Designing a nanobody against a cold-shock protein

The target is a cold-shock protein from Alphaproteobacteria.

Target sequence: MQKGNVAWFSAGKGFGFITPEGSSEDIYINIKIVRDAGFEALESGQAVGYETGEGQDGRPSVVKLTLL

Starting nanobody, numbered sequentially along the chain: QVQLQESGGGTVQPGGSLKLSCSAAPESALYLGSMGWFRQAPGQEREFVAGILLAVGDAYYADSVKGRFTISRDNAMNAVYLQMNSVKAEDTAVYYCAASRRARFSDSEESYDYWGQGTQVTVSS

Computed backbone of the complex, before any changes:
Amino acid sequence: MQKGNVAWFSAGKGFGFITPEGSSEDIYINIKIVRDAGFEALESGQAVGYETGEGQDGRPSVVKLTLL
Amino acid sequence: QVQLQESGGGTVQPGGSLKLSCSAAPESALYLGSMGWFRQAPGQEREFVAGILLAVGDAYYADSVKGRFTISRDNAMNAVYLQMNSVKAEDTAVYYCAASRRARFSDSEESYDYWGQGTQVTVSS
């Protein structure tokens, strides 16, 4: 399980980004993943655990979210 | 280290169109969160023109270019483009491509970690 903090999230746009612990490379998260974890939205700075998979065009994206 | 290569600069008539390109090396493009364009006219400070979030393609613009310029991405080509339409004399500047590993909407130079060498756009009557 990777750890990070929510950089920002917009329920209106339906996505956001996670800043990984120890990295400057933000990772995409779709609102579907947030809802699959049982939540409506995320807040900036929120600590999360996550798993990554290969998303669009080989870019990493969050495939599983765990609130810490 | 990210290397950015700009192309497409040149001379264009007022009211005309020009398309700028900026590419990143394939090994680094997957780790960039955002890219954008800045410009600097003689005797002026460098100013924001347009930016784009690479993962989603959402774009944002300086007020001075809204409706005339369009930023777009082509992740298969590891490139971003600036389509400049209805150009004016005030668009004459050196245009710089910039990139960040962060995925954020920012018009600040400090938010961008990597910069190209610049390409000249001249609007002449």
């Amino acid at each position: 399980m990777q750890k990070g903090n929510v950089a920002w999230f917009s329920a209106g746009k339906g996505f956001g980004f996670i800043t990984p612990e120890g990295s400057s490379e933000d990772i995409y998260i779709n609102i579907k993943i947030v809802r699959d974890a049982g939540f409506e939205a995320l807040e900036s700075g929120q600590a999360v655990g996550y798993e990554t998979g290969e998303g669009q065009d080989g870019r990493p994206s969050v495939v599983k979210l765990t609130l810490l | 280290q990210v290397q950015l290569q700009e192309s497409g600069g040149g001379t264009v008539q007022p009211g005309g169109s020009l398309k700028l390109s900026c590419s990143a090396a394939p090994e680094s493009a997957l780790y960039l969160g955002s890219m954008g364009w800045f410009r600097q006219a003689p005797g002026q400070e460098r100013e924001f023109v347009a930016g784009i979030l690479l993962a989603v393609g959402d774009a944002y613009y300086a007020d001075s270019v809204k409706g005339r310029f369009t930023i777009s991405r082509d992740n298969a080509m590891n490139a971003v483009y600036l389509q400049m339409n209805s150009v004016k004399a005030e668009d004459t500047a050196v245009y710089y491509c910039a990139a960040s590993r962060r995925a954020r909407f920012s018009d600040s130079e400090e938010s961008y970690d990597y910069w190209g060498q610049g390409t000249q756009v001249t609007v002449s009557s």

Every structure and binding outcome here is a computer prediction, not a measurement.

1. Q: What does A103F do in CDR3? A103 rests on target F17 and hydrogen-bonds through its backbone to target W8 and D26. A: The variant underperforms the starting sequence in silico, and no reliable pose emerges. A phenyl ring probably cannot fit where the backbone lies so close to the target.

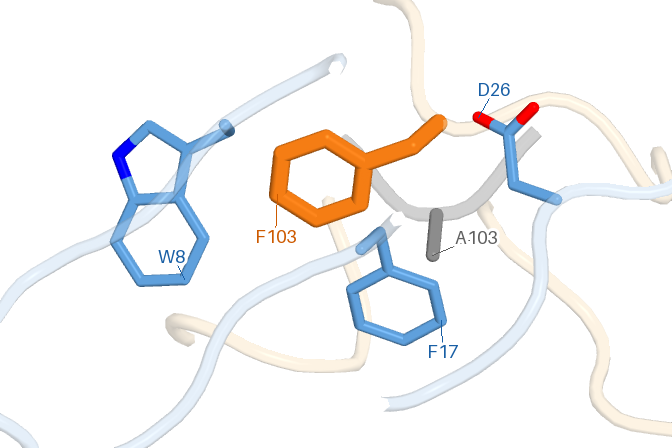
A103F near target W8, F17 and D26, with the old side chain gray, the new one orange and target residues blue. These views use one predicted model apiece and draw its polar contacts as dashes; the discussion ignores those that don't recur across predictions.

2. Q: How do Y31R in CDR1 and A55I in CDR2 fare? Y31 lies against target E25, and A55 against target F17. A: In silico, the variant roughly matches the starting sequence, which stays the parent. R31 still touches target E25, without a salt bridge. I55 extends to target Y28 and R59, but the added contact brings no net gain in this pairing.

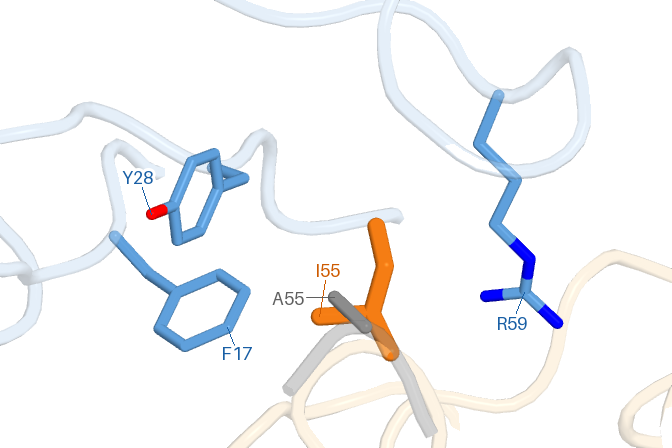
A55I near target F17, Y28 and R59.

3. Q: What about Y31Q and A55Y, replacing the same neighbors of target E25 and F17? A: This variant far outperforms the parent sequence in silico and replaces it. Y55 packs against target F17, Y28, Q56 and R59 and hydrogen-bonds to the Q56 backbone. Q31 only grazes target E25, while binder R102 gains packing against target D26. Tyrosine plausibly suits this partly aromatic, partly polar patch, though the two substitutions share the result.

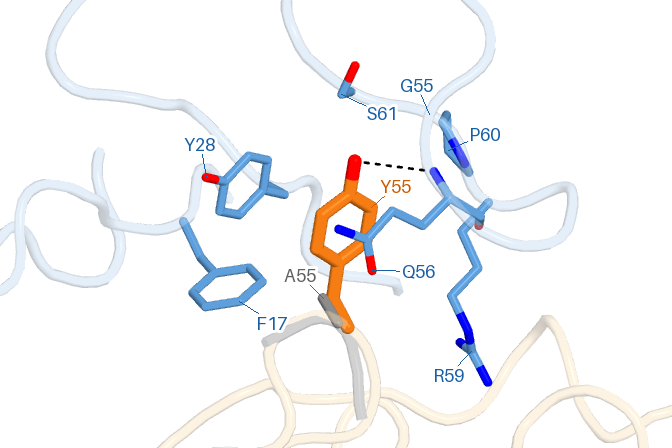
A55Y near target F17, Y28, Q56 and R59.

4. Q: What happens with L30I in CDR1 plus Y55F? L30 leans on target R59, and Y55 has the packing and hydrogen bond just described. A: The pair underperforms badly in silico. I30 makes a backbone hydrogen bond to target R59. F55 keeps the ring's packing but has no hydroxyl to offer the target Q56 backbone. Either change could be responsible.

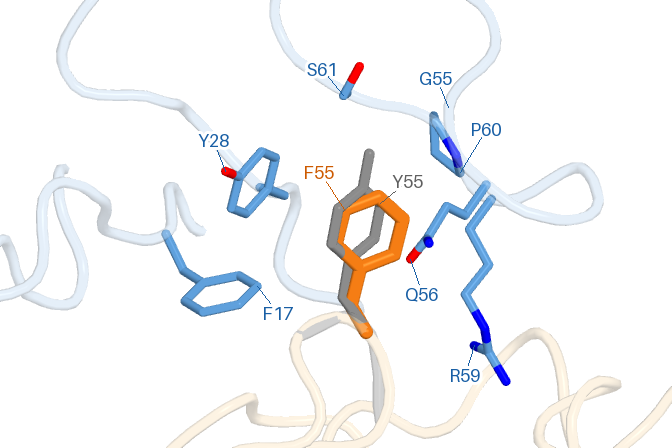
Y55F near target F17, Y28, Q56 and R59.

5. Q: And Y55F alone, at the tyrosine bonded to target Q56? A: It too falls far short of the parent sequence in silico. The ring keeps its neighbors, but the hydrogen bond disappears, as do contacts from binder L30 to target R59 and binder R101 to target D26. Since only a hydroxyl is removed, that group probably helps hold the wider interface in place.

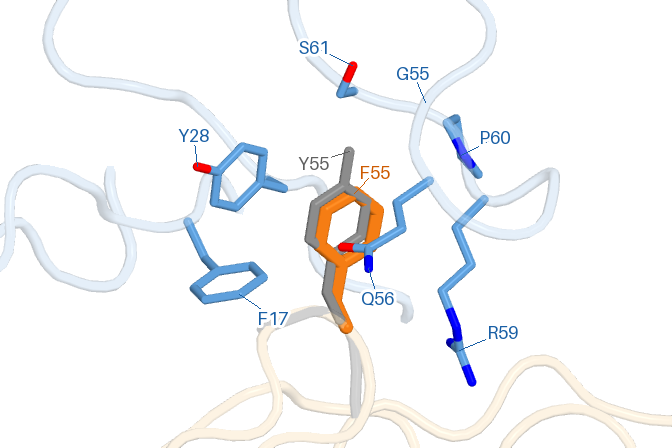
Y55F beside target Q56, with F17, Y28 and R59.

6. Q: What comes of A29E in CDR1 with Y55W? The A29 backbone bonds to target R59, which Y55 also touches alongside F17, Y28 and Q56. A: In silico, the variant underperforms heavily, with no dependable binding pose. Tryptophan is bulkier and lacks the hydroxyl, a likely problem, although the new glutamate may contribute.

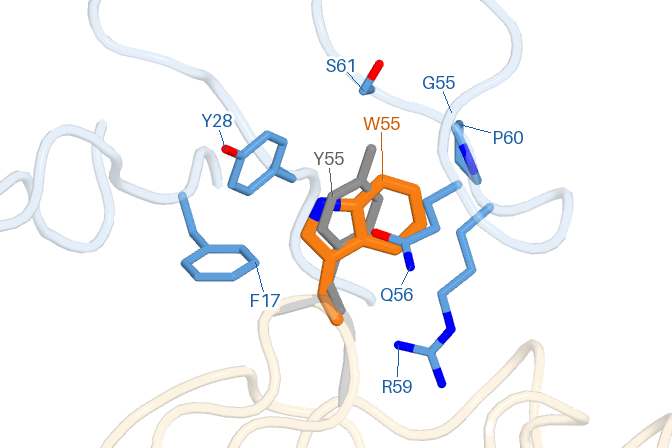
Y55W near target F17, Y28, Q56 and R59.

7. Q: How do L32F in CDR1, R102G and A103L work together? The L32 backbone bonds to target R59. R102 forms a salt bridge with target D26, bonds to T19 and touches S24, while A103 sits on target F17. A: They underperform by a wide margin in silico, and the model cannot place the nanobody reliably. Losing the salt bridge and crowding position 103 are both plausible causes.

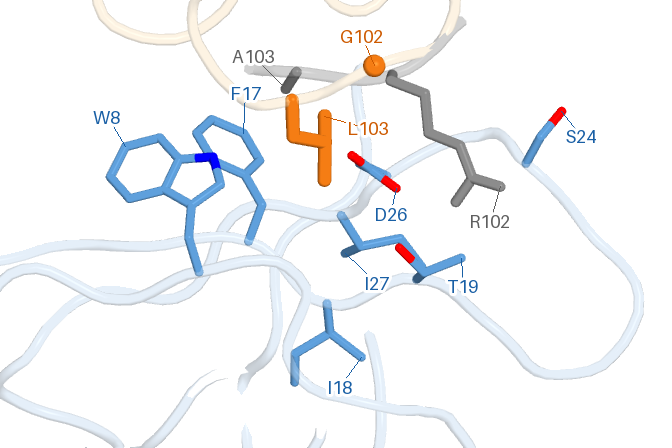
A103L and R102G overlaid on the parent's pose, near target W8, F17, T19 and D26.

8. Q: What about L32H, L54F in CDR2 and R104I in CDR3? L32 bonds to target R59 through its backbone, while L54 and R104 merely brush target R59 and W8, respectively. A: The result is a large underperformance in silico. H32 settles against target E25 through Y28, F54 stays marginal, and I104 makes no lasting contact. Binder A29 and L30 lose target R59, Y55 loses its bond to target Q56, and binder R73 approaches the similarly charged target R59. The new contacts seem to displace more useful ones.

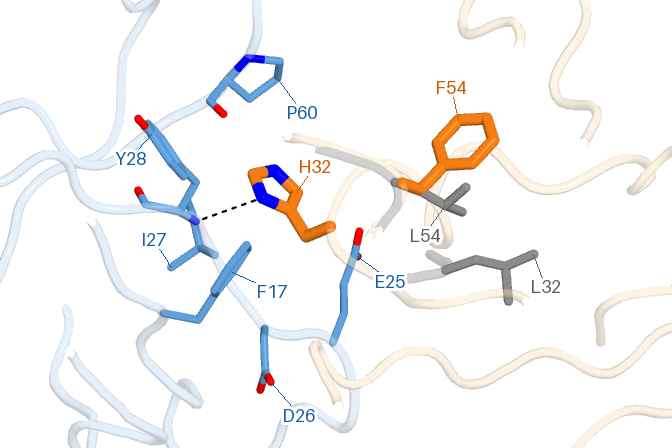
L32H and L54F near target E25, D26, Y28 and P60, with the parent overlaid on the new pose.

9. Q: How does V56M fare in CDR2, where valine nestles against target F15 and Y28? A: Methionine strongly underperforms in silico, leaving the pose uncertain. It is also hydrophobic, but its longer chain may not fit against these rings.

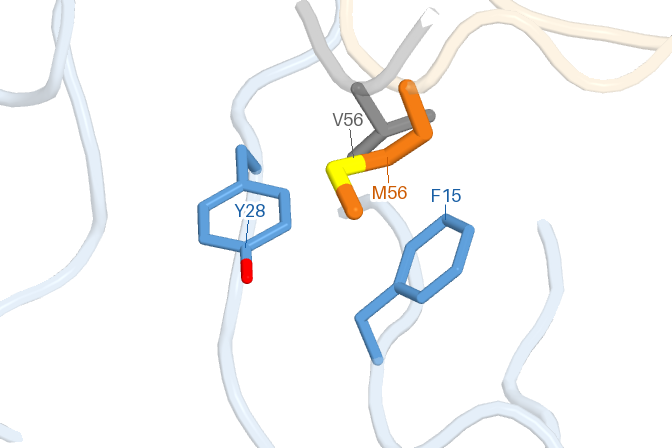
V56M near target F15 and Y28.

10. Q: What do L30I, Q31Y and L32T do to CDR1? L30 and L32 contact target R59, and Q31 grazes target E25. A: The variant sharply underperforms the parent sequence in silico. I30 has no steady partner, Y31 packs against target R59 and P60, and T32 bonds to the target D26 backbone. Binder A29 loses its bond to target R59, which binder R73 again approaches. The loop apparently shifts to a less favorable position.

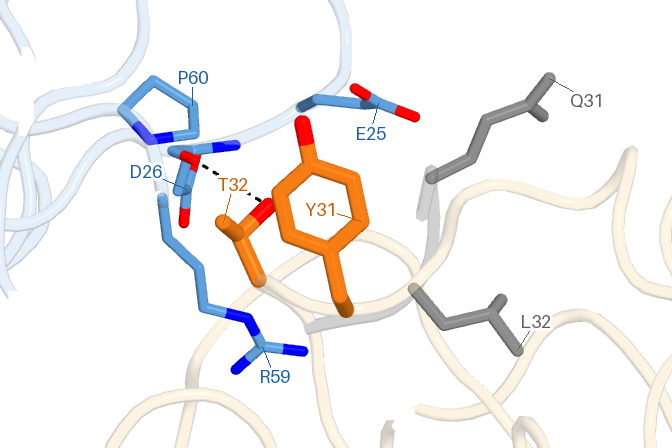
L32T and Q31Y near target E25, D26, R59 and P60, with the parent overlaid on the new pose.

11. Q: What follows from Y55R with R102I and F105Y in CDR3? Y55 bonds to target Q56, R102 pairs with target D26, and F105 lies against target W8. A: In silico, the trio underperforms severely and yields no trustworthy pose. It removes both the tyrosine at 55 and the salt bridge at 102, and may put positive charge near target R59. Individual effects cannot be separated.

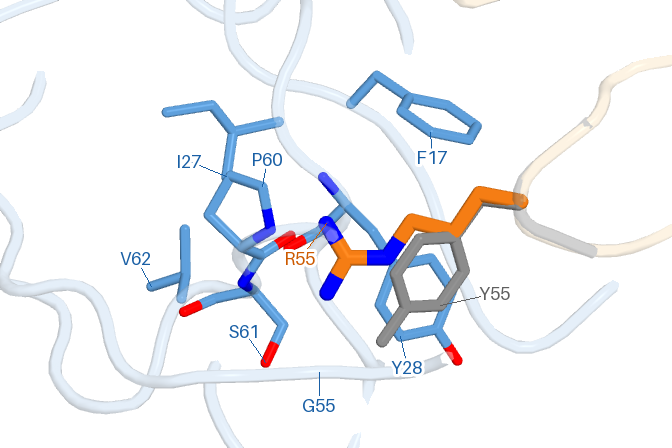
Y55R overlaid on the parent's pose, near target F17, Y28, P60 and S61.

12. Q: What does D58R do in CDR2, where aspartate forms a salt bridge with target K13? A: It greatly underperforms in silico, with no convincing pose. Reversing the charge probably turns attraction to the lysine into repulsion.

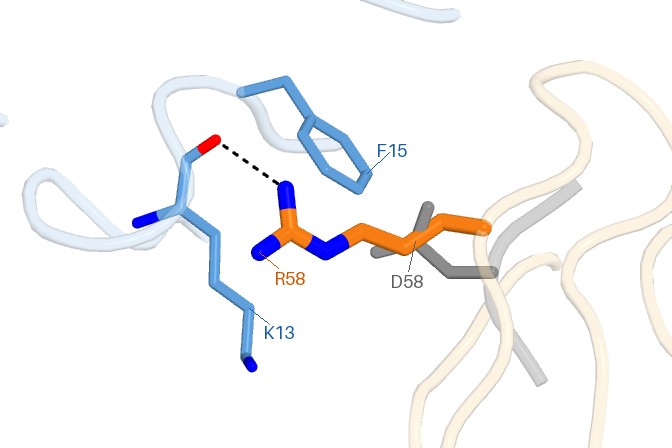
D58R near target K13 and F15.

13. Q: How does F105Y fare alone, replacing the ring against target W8? A: It outperforms the parent sequence in silico and is carried forward. Y105 keeps target W8 and also packs against K13, although binder R101 loses a hydrogen bond to target S24. A ring with a polar tip plausibly suits a site between tryptophan and lysine.

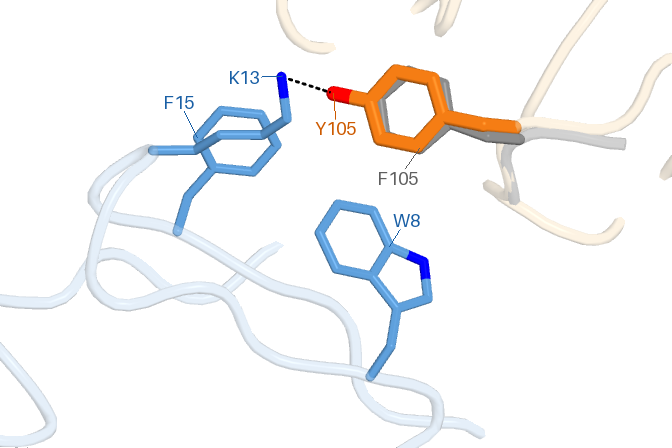
F105Y near target W8, K13 and F15.

14. Q: What about L30K and Q31H with R101S in CDR3? L30 touches target R59, and Q31 touches target E25. R101 packs against target S24 and E25, forms a salt bridge with E25, and bonds backbone to backbone with D26. A: Together they outperform in silico, giving a new parent sequence. K30 hardly reaches target R59, but H31 hydrogen-bonds to target E25. S101 bonds to target S24 and keeps the D26 link. Binder framework residue M77 gains contacts with target Q56 and R59, while binder L32 and N75 lose hydrogen bonds. The new polar contacts may outweigh the lost salt bridge, but no single substitution can take credit.

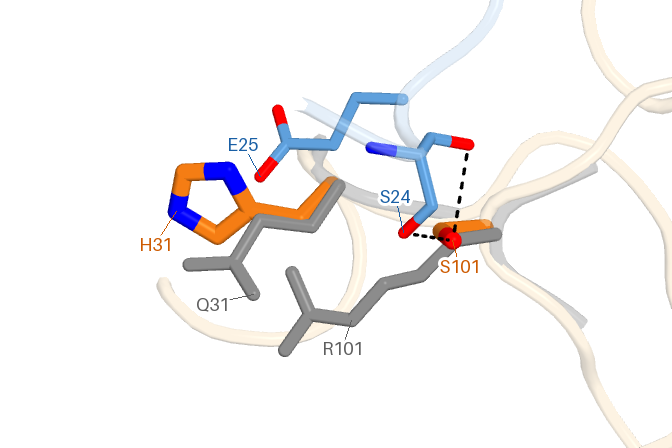
R101S and Q31H near target S24 and E25.

15. Q: How do K30E, L32G and L53M in CDR2 perform? K30 and L32 skim target R59, while L53 rests on target W8. A: The variant underperforms in silico. M53 keeps target W8, G32 makes only faint contacts, and E30 moves against target E25. Binder H31 loses that glutamate, and A29 loses target R59. Despite new hydrogen bonds from binder S28 and Y55, the rearranged CDR1 seems a poorer fit.

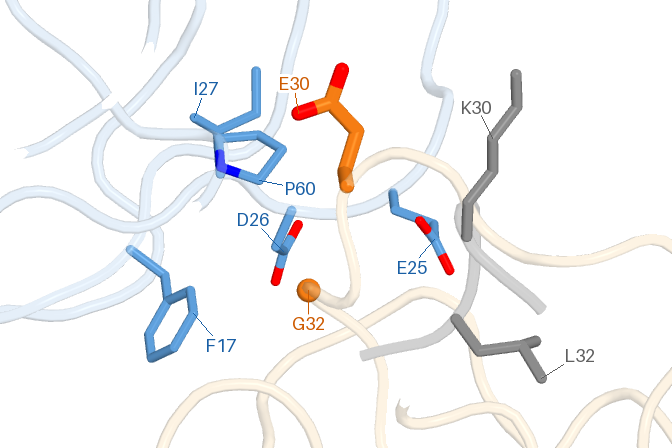
K30E and L32G near target F17, E25, D26 and P60, with the parent overlaid on the new pose.

16. Q: What happens with L32F, L53G and A103L? L32 grazes target R59, L53 packs against target W8, and A103 contacts target W8, F17 and D26. A: In silico, they trail the parent sequence by far, and no clear pose forms. Glycine removes a side chain from target W8, and leucine may crowd position 103, though L32F could also matter.

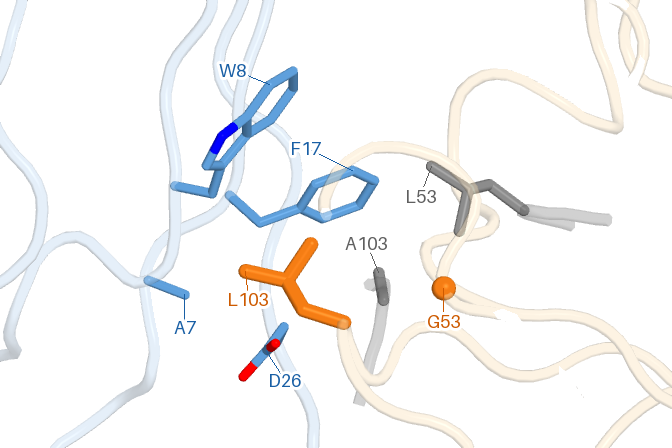
A103L and L53G near target W8, F17 and D26.

17. Q: What does V56F do at the valine facing target F15 and Y28? A: It underperforms substantially in silico. F56 touches both rings, and binder L32 regains its bond to target R59, but the backbone of neighboring Y55 loses its bond to target Q56. As with methionine, extra bulk is the likely problem.

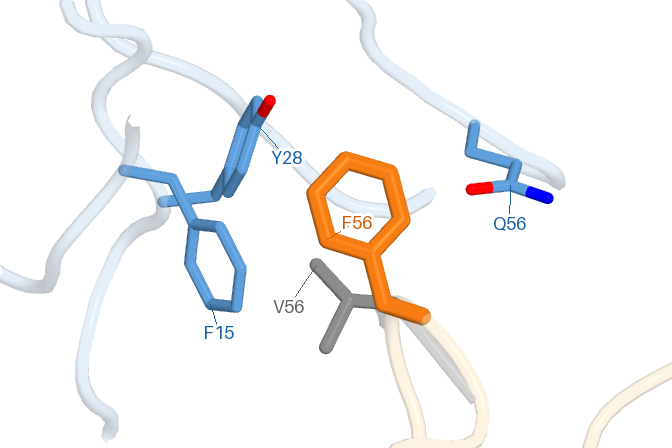
V56F near target F15, Y28 and Q56.

The best design is variant 14, which far outperforms the starting nanobody in silico and has a confidently predicted interface. It carries L30K, Y31H, A55Y, R101S and F105Y.

Final sequence: QVQLQESGGGTVQPGGSLKLSCSAAPESAKHLGSMGWFRQAPGQEREFVAGILLYVGDAYYADSVKGRFTISRDNAMNAVYLQMNSVKAEDTAVYYCAASSRARYSDSEESYDYWGQGTQVTVSS

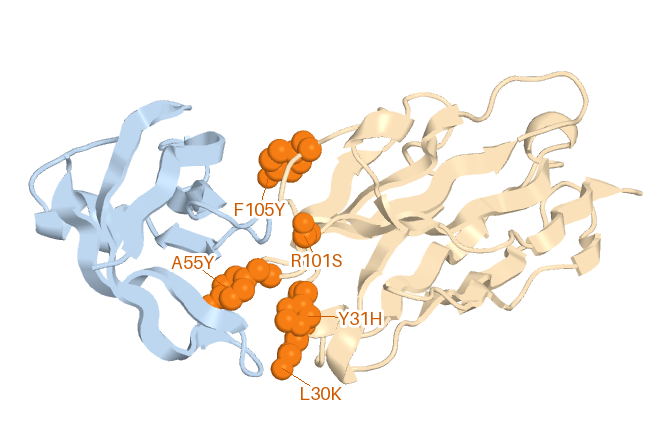
The final complex, with the target pale blue, the nanobody pale orange and changed side chains as orange spheres.

So what does this target want? The predictions favor a binder that covers its aromatic residues with well-sized side chains and meets the surrounding polar groups. Tyrosine at binder position 55 packs against target F17, Y28, Q56 and R59 while bonding to the Q56 backbone. Compact V56 fits target F15 and Y28, and small A103 lies on target F17 with its backbone bonded to W8 and D26. Binder L53 and Y105 cover target W8, and in the final model Y105 also hydrogen-bonds to target K13.

Around this core, the predictions favor an acid at binder position 58 for target K13 and retain R102 opposite target D26. Binder H31 and S101, introduced together, supply hydrogen bonds to target E25 and S24. They argue against removing the hydroxyl at 55, enlarging 56 or 103, reversing the charge at 58, and CDR1 changes that pull the binder's A29 backbone away from target R59.